The target was a STAS/SEC14 domain-containing protein from Burkholderiales. Its binding site was largely hydrophobic, formed by strands, helices and loops, with some charged side chains among the nonpolar ones.

Target sequence: MTIQVEFATPNHIDIRVNGLMLRDDVDSTKYQIHDLMQEHGKCMVMIRLESGLLGMQALVSWDDIDVDHYIKEHIIRLAVVGDLRWRDSALLYLFNSMVPFQIEYFPSAHEELATAWLTHPVDVASNG

Starting design, a 63-residue minibinder: NKSLEKKKKFEKPKNKFEKEIEEYERLYEENGGDEEILEELEDLKQEYYIFLLLANLFFLGFD

Co-folded model of the target and the binder:
């Protein structure tokens, strides 16, 4: 299982990603997120890019557009946690997607900052 | 067309990654399996896989 989805009360979805990613793993993850959002409403989402993505099938499915729209409209904030080497590329792509929610990238060494930001987004800038 | 516009926003960076990976694979073979080239190739692949993951999870919800 290359993508693992967990729910934390009250409304947090935690996604762990590593290993070889198949189209079916991505599709299953989308349906899991969708079902959690149907049950719990809008959620904060954390994606943990753990070590060693080994590969991925390079296909994007367009036949699940209703699920994608539902997920997009039910994300409150998205935190991505991973190696700093990938920060700029991840943020560049996410901004190109023009999504209606805030996105921030946090280094793995500071995962607690991601958790704090998801809970109190206006207070993340309190470091200045 | 919305479907064509979404494909272009995904395929442009996808094609750029794939061309860079192909070039580094060629360099790796031309240099007899140089480990420094292999490290750069692996980093580029990780970046590509992160792009594919994020595109697959969130790109289709764009517009």
């Amino acid at each position: 299982m290359t993508i693992q989805v967990e729910f934390a009360t009250p409304n947090h979805i935690d996604i762990r990603v590593n290993g070889l990613m198949l189209r079916d793993d991505v599709d299953s993850t989308k349906y899991q997120i969708h079902d959690l959002m149907q049950e719990h409403g809008k959620c904060m989402v954390m994606i943990r890019l753990e070590s060693g993505l080994l590969g991925m099938q390079a296909l994007v499915s367009w036949d699940d557009i209703d699920v994608d729209h539902y997920i997009k409209e039910h994300i409150i904030r998205l935190a991505v946690v991973g190696d700093l080497r990938w920060r700029d590329s991840a943020l560049l792509y996410l901004f190109n997607s023009m999504v209606p929610f805030q996105i921030e990238y946090f280094p793995s060494a500071h995962e607690e900052l991601a958790t704090a930001w998801l809970t109190h987004p206006v207070d993340v800038a309190s470091n200045g | 067309n919305k479907s064509l516009e979404k494909k272009k926003k995904f395929e442009k960076p996808k094609n750029k990654f794939e061309k860079e990976i192909e070039e580094y694979e060629r360099l790796y073979e031309e240099n007899g399996g140089d480990e420094e080239i292999l490290e750069e190739l692996e980093d580029l692949k990780q970046e590509y896989y992160i792009f594919l993951l994020l595109a697959n999870l969130f790109f289709l919800g764009f517009d």

The binder engaged the site mainly through its second helix and the loop after it. Every structure and outcome here reflects a computer model's prediction of the interface, and none was measured in a laboratory. Each mutant was made from, and compared with, the best design up to that point, called the parent.

## Mutant 1: positions 51 and 53

The first mutant changed F to H at position 51 and L to Q at position 53, both in the second helix. The phenylalanine had rested on target Y93, and the leucine on target V17 and M21. The pair ranked worse and was dropped. No reliable pose emerged, but polar groups probably suited these nonpolar contacts poorly.

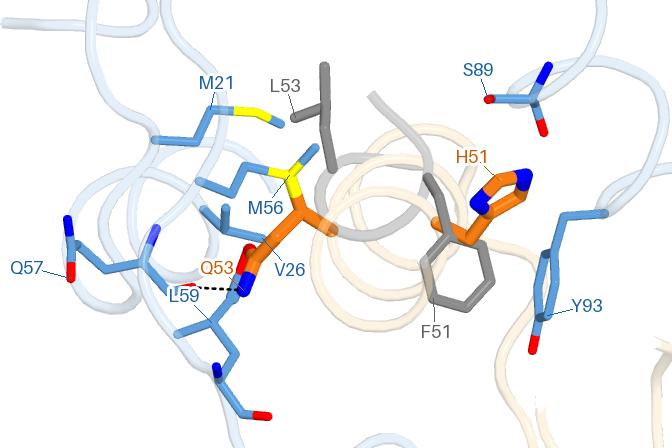
Binder mutations F to H at position 51 and L to Q at position 53, with old side chains gray, new ones orange, and target residues, including M21 and Y93, blue. Each close-up shows one of several predicted models, with close polar atoms joined by dashes; the text counts only contacts that most of the models share.

## Mutant 2: positions 47 and 54

In the same helix, E to Q at position 47 accompanied L to R at position 54. The glutamate had touched target W86 and hydrogen-bonded to target S89, while the leucine lay against target A90 and L94. The result was a predicted loss. The binder could not be placed with confidence; a charge in the leucine's hydrophobic surroundings was a plausible cause, though it was not tested alone.

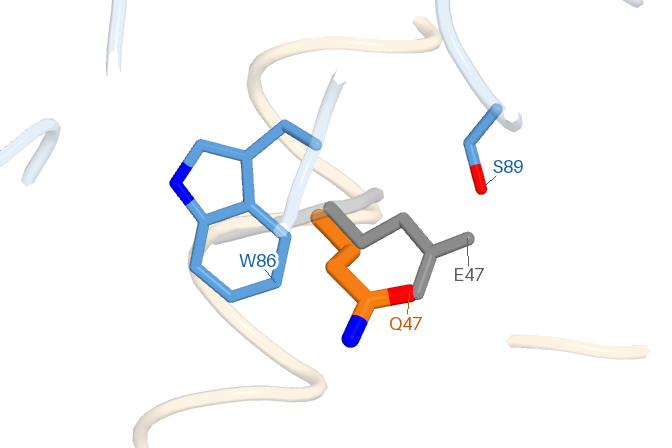
E to Q at binder position 47, laid onto the parent's pose beside target W86 and S89.

## Mutant 3: positions 57 and 60

Binder L57, late in the second helix, had contacted target T29, and binder L60, in the loop, had met target W62. Changing L to Y at position 57 and L to M at position 60 made the design rank worse. Its pose was uncertain. The tyrosine may have been too bulky, but the methionine could also have contributed.

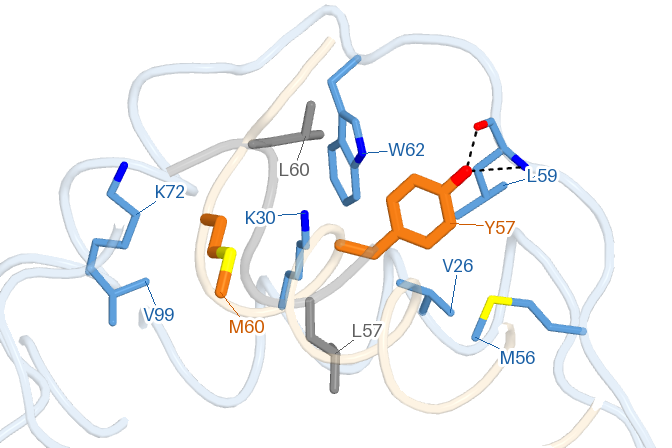
L to Y at binder position 57 and L to M at position 60, with target V26, K30 and W62.

## Mutant 4: position 56

A single mutation, N to A at position 56, shortened a helix residue that had touched target M56 and made a backbone hydrogen bond to target K30. A predicted loss followed, with no dependable pose. Since alanine retains the backbone groups, the asparagine side chain itself had probably been useful.

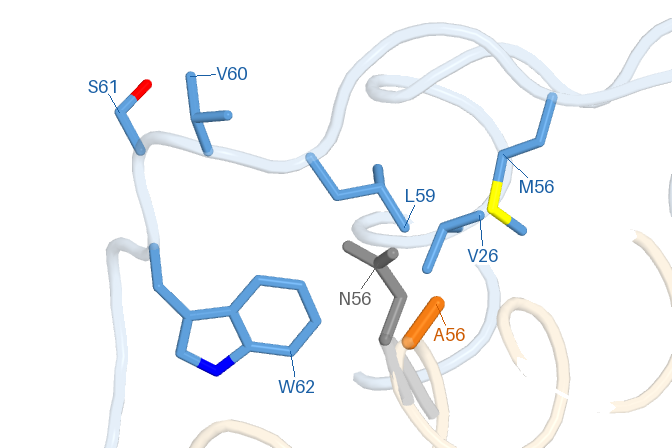
N to A at binder position 56, among target V26, M56 and L59.

## Mutant 5: position 54

L to F at position 54 put an aromatic ring where leucine had packed against target A90 and L94. The ranking was essentially unchanged, and the parent stayed. The ring's contacts could not be established, but a larger hydrophobic residue seemed to be tolerated without benefit.

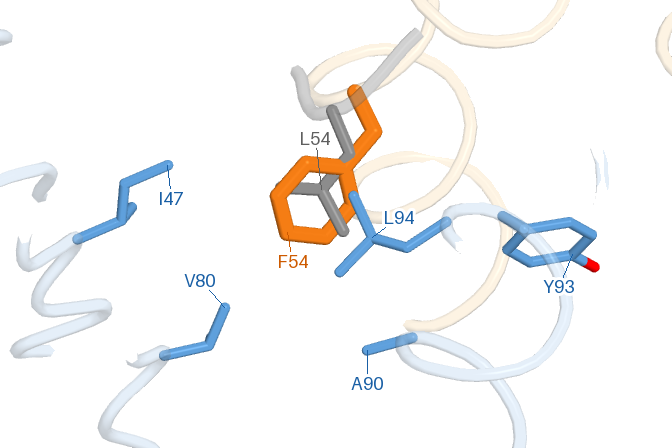
L to F at binder position 54, near target I47, V80, A90 and L94.

## Mutant 6: positions 43 and 53

This mutant combined D to L at position 43 with L to V at position 53. The aspartate, earlier in the second helix, had formed a salt bridge with target R85 and touched target W86; the leucine had reached target V17 and M21. It ranked worse than the parent and gave no trustworthy pose. Either losing the charge pair or shortening the hydrophobic side chain could have been responsible.

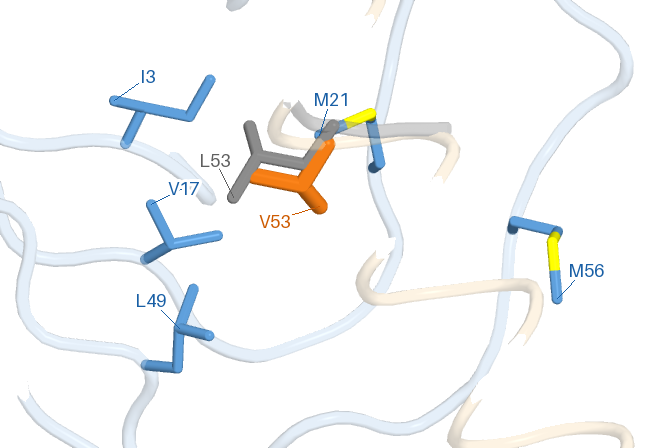
L to V at binder position 53, with target V17, M21 and L49.

## Mutant 7: positions 52 and 54

Two helix leucines became aromatic through L to F at position 52 and L to Y at position 54. The first had lain on target M56 and A58, the second on target A90 and L94. Together they brought a predicted loss, and the binder's placement was unresolved. Because phenylalanine had been tolerated at position 54, the tyrosine hydroxyl or the added bulk at position 52 seemed the likelier problem.

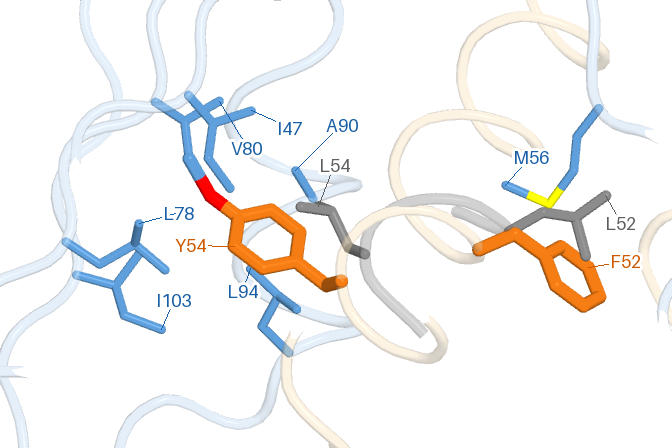
L to F at binder position 52 and L to Y at position 54, with target M56, A90 and L94.

## Mutant 8: position 51

F to M at position 51 exchanged the ring resting on target Y93 for a flexible nonpolar chain. The mutant ranked about level with the parent, which was still the starting design. No firm pose was available, but the tie suggested that this position did not require an aromatic ring.

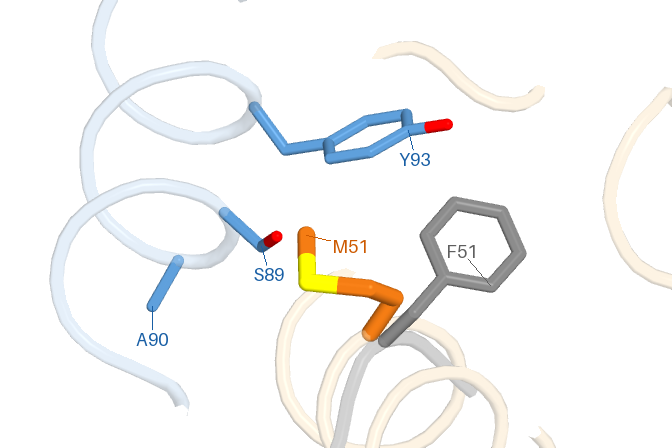
F to M at binder position 51, beside target S89, A90 and Y93.

## Mutant 9: positions 6 and 59

K to D at position 6, in the first helix, came with F to V at position 59, at the end of the second. The lysine had only grazed target W62, I65 and H69, and the phenylalanine had leaned on target Y93. The predicted gain was large, and this mutant became the parent.

The pose shifted. Binder V59 packed against target F95, M98 and V99 and made a backbone hydrogen bond to target K72, while binder D6 just brushed target M98. Binder F17, D43 and I50 gained packing with target L91, R85 and L84, respectively. Binder D43 and Q46 left target W86, and binder E47 lost its hydrogen bond to target S89. The compact valine may have let the helix settle more favorably, although neither mutation was tested separately.

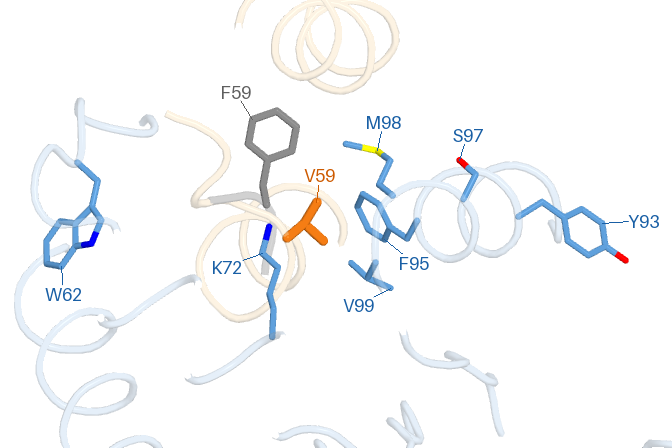
F to V at binder position 59, with target K72, Y93, F95, M98 and V99.

## Mutant 10: positions 47 and 49

The new parent received E to D at position 47 and Y to F at position 49, both in the second helix. The glutamate had contacted target W86, and the tyrosine target G55 and M56. This combination ranked worse and was set aside.

Binder D47 touched target R85 and W86 and hydrogen-bonded to the arginine's backbone. Binder F49 kept the tyrosine's partners and added target M21 and L53, and binder F10 reached target F95. These added contacts did not explain the loss.

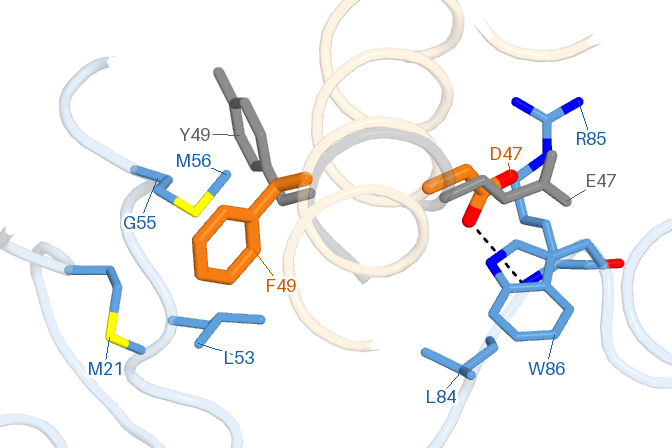
E to D at binder position 47 and Y to F at position 49, with target M21, M56, R85 and W86.

## Mutant 11: position 63

D to H at position 63 altered the binder's terminal residue, which had made only glancing contact with target I65. The design ranked far worse and had no reliable pose. So faint a contact could not account for the drop, though the negative charge may have mattered.

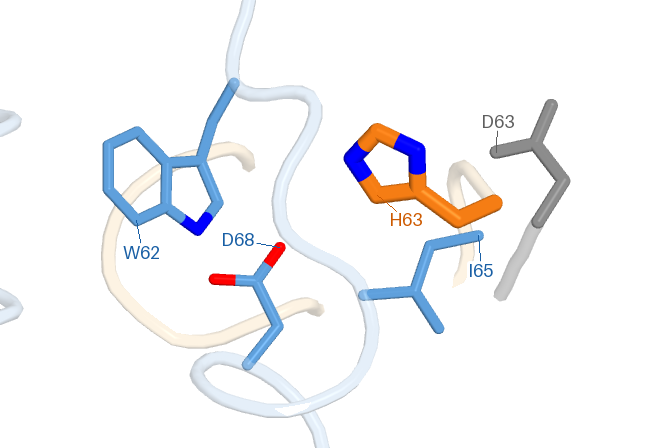
D to H at binder position 63, near target W62, I65 and D68.

## Mutant 12: positions 43 and 61

Here D to Q at position 43 was paired with G to S at position 61. The aspartate had packed and formed a salt bridge with target R85, and the loop glycine had made a backbone hydrogen bond to target H69. A large predicted loss resulted, leaving the pose in doubt. Glutamine cannot supply the charge pair, and serine may have restricted the loop's shape; their effects could not be separated.

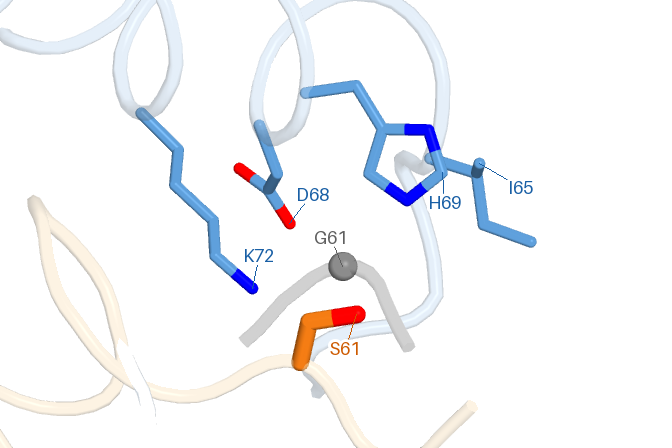
G to S at binder position 61, with target D68, H69 and K72.

## Mutant 13: positions 47 and 56

E to K at position 47 and N to D at position 56 rearranged the charges along the second helix. The glutamate had rested on target W86; the asparagine had touched target L59 and made a backbone hydrogen bond to target K30. The mutant ranked better, and both mutations were carried forward.

Binder D56 kept those contacts, added salt bridges with target R23 and K30, and packed against target V26 and M56. Binder K47 lay on target S89, and binder Q46 regained target W86, while the packing that binder F17, D43 and I50 had acquired in mutant 9 disappeared. An acid facing basic residues offered a plausible explanation, but the lysine may have shared the credit.

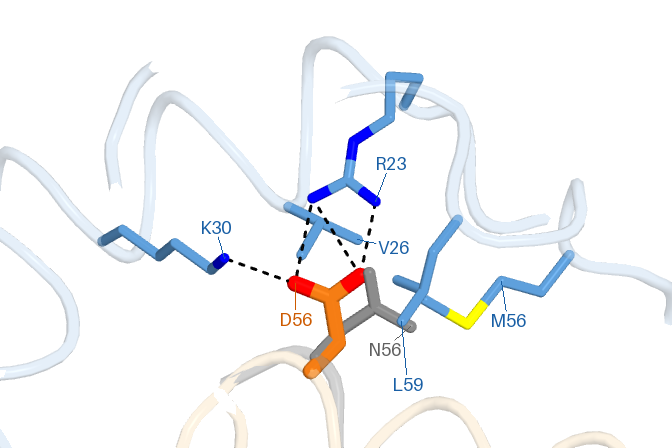
N to D at binder position 56, with target R23, V26 and K30.

## Mutant 14: position 13

In the first helix, P to Q at position 13 replaced a proline that had sat against target L91. This gave a predicted gain and a new parent. Binder Q13 contacted target L94, binder K2 hydrogen-bonded to the backbone of target S97, binder F10 met target W62, and binder K47 moved from target S89 to W86. Proline lacks the backbone hydrogen that helices use for bonding, so removing it may have helped this helix lie along the target.

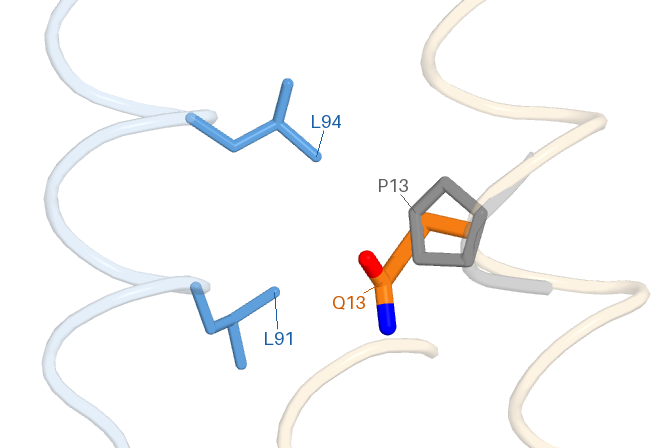
P to Q at binder position 13, beside target L91 and L94.

## Mutant 15: position 17

F to N at position 17 removed a first-helix ring that had only skimmed target D88. The ranking hardly moved, so the parent was retained. The asparagine found no consistent partner, and binder F10 and L60 both lost contact with target W62. Neither the ring nor that packing appeared essential.

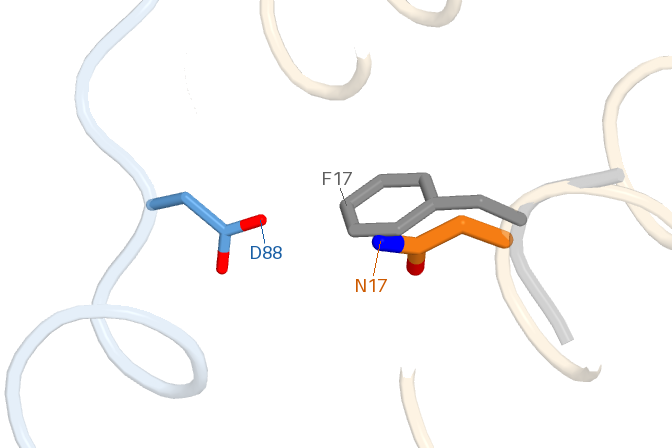
F to N at binder position 17, with target D88.

## Mutant 16: positions 56 and 60

D to M at position 56 was combined with L to V at position 60. The aspartate had formed salt bridges with target R23 and K30 and touched target V26 and M56, while the leucine lay on target W62. The outcome was roughly a tie, and neither mutation was kept.

Binder M56 lost the salt bridges but packed against target V26 and L59 and preserved the backbone hydrogen bond to target K30. Binder V60 still met target W62. Charge at position 56 therefore seemed dispensable, perhaps because nonpolar packing could substitute for it.

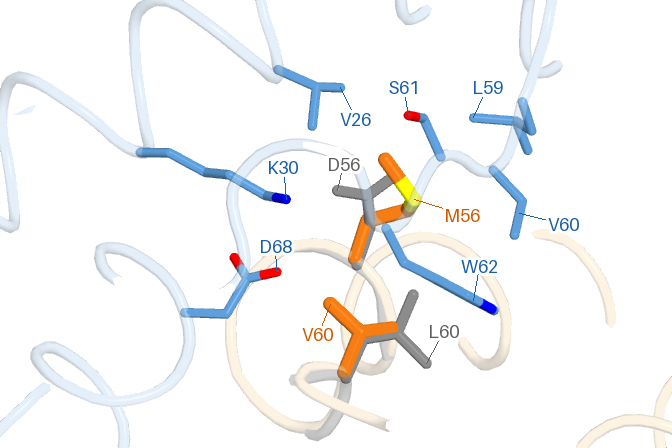
D to M at binder position 56 and L to V at position 60, with target V26, K30, L59 and W62.

## Mutant 17: positions 54 and 57

L to A at position 54 and L to E at position 57 both fell in the second helix. The former leucine had nestled among target I47, V80 and F95, and the latter against target V26 and T29. The mutant ranked far worse and could not be positioned reliably. Alanine probably left a hydrophobic cavity, and glutamate may have buried a charge; either could have driven the loss.

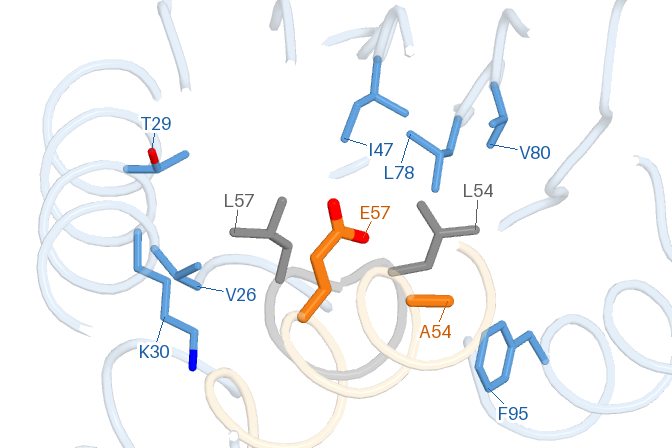
L to A at binder position 54 and L to E at position 57, laid onto the parent's pose with target V26, T29, I47, V80 and F95.

## The resulting design

Mutant 14 was the best overall, ranking far better than the start, with a confidently predicted interface. It carried K to D at position 6, P to Q at position 13, E to K at position 47, N to D at position 56 and F to V at position 59.

Final sequence: NKSLEDKKKFEKQKNKFEKEIEEYERLYEENGGDEEILEELEDLKQKYYIFLLLADLFVLGFD

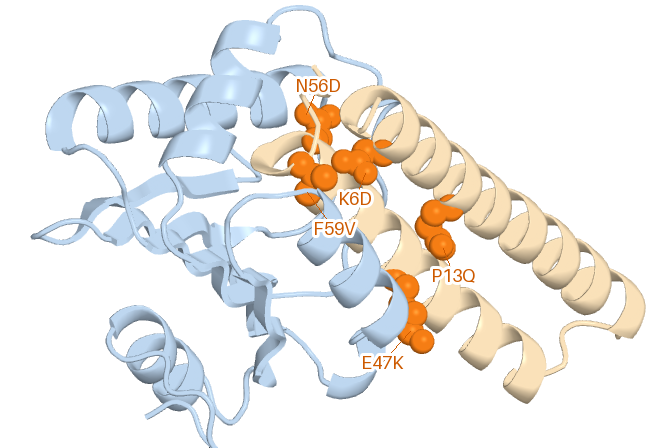
The whole final complex, with the target pale blue, the binder pale orange, and side chains that differ from the start as orange spheres.

## What the predictions favored

The predictions favored a helix with a broad hydrophobic face. Binder I50 met target L49 and W86, binder L53 met target V17, M21 and I47, and binder L54 met target I47, V80 and F95. Binder L57 covered target V26 and T29, while binder F58, never mutated, reached a cluster including target I15, V45 and L78. In the starting design, methionine at position 51 and phenylalanine at position 54 were tolerated. The largest predicted gain came with a compact valine at position 59, introduced alongside aspartate at position 6.

Around that core, the favored binder had an acid at position 43 facing target R85, and glutamine in place of proline at position 13. Position 56 seemed to need more side chain than alanine offered: aspartate, which arrived with lysine at position 47, paired with target R23 and K30, although a methionine-bearing mutant ranked similarly.

The predictions argued against histidine in place of binder D63. On the weaker evidence of paired mutations, they also favored keeping binder D43 and G61, and avoiding polar, charged or shorter replacements for the binder's leucines at positions 53, 54 and 57.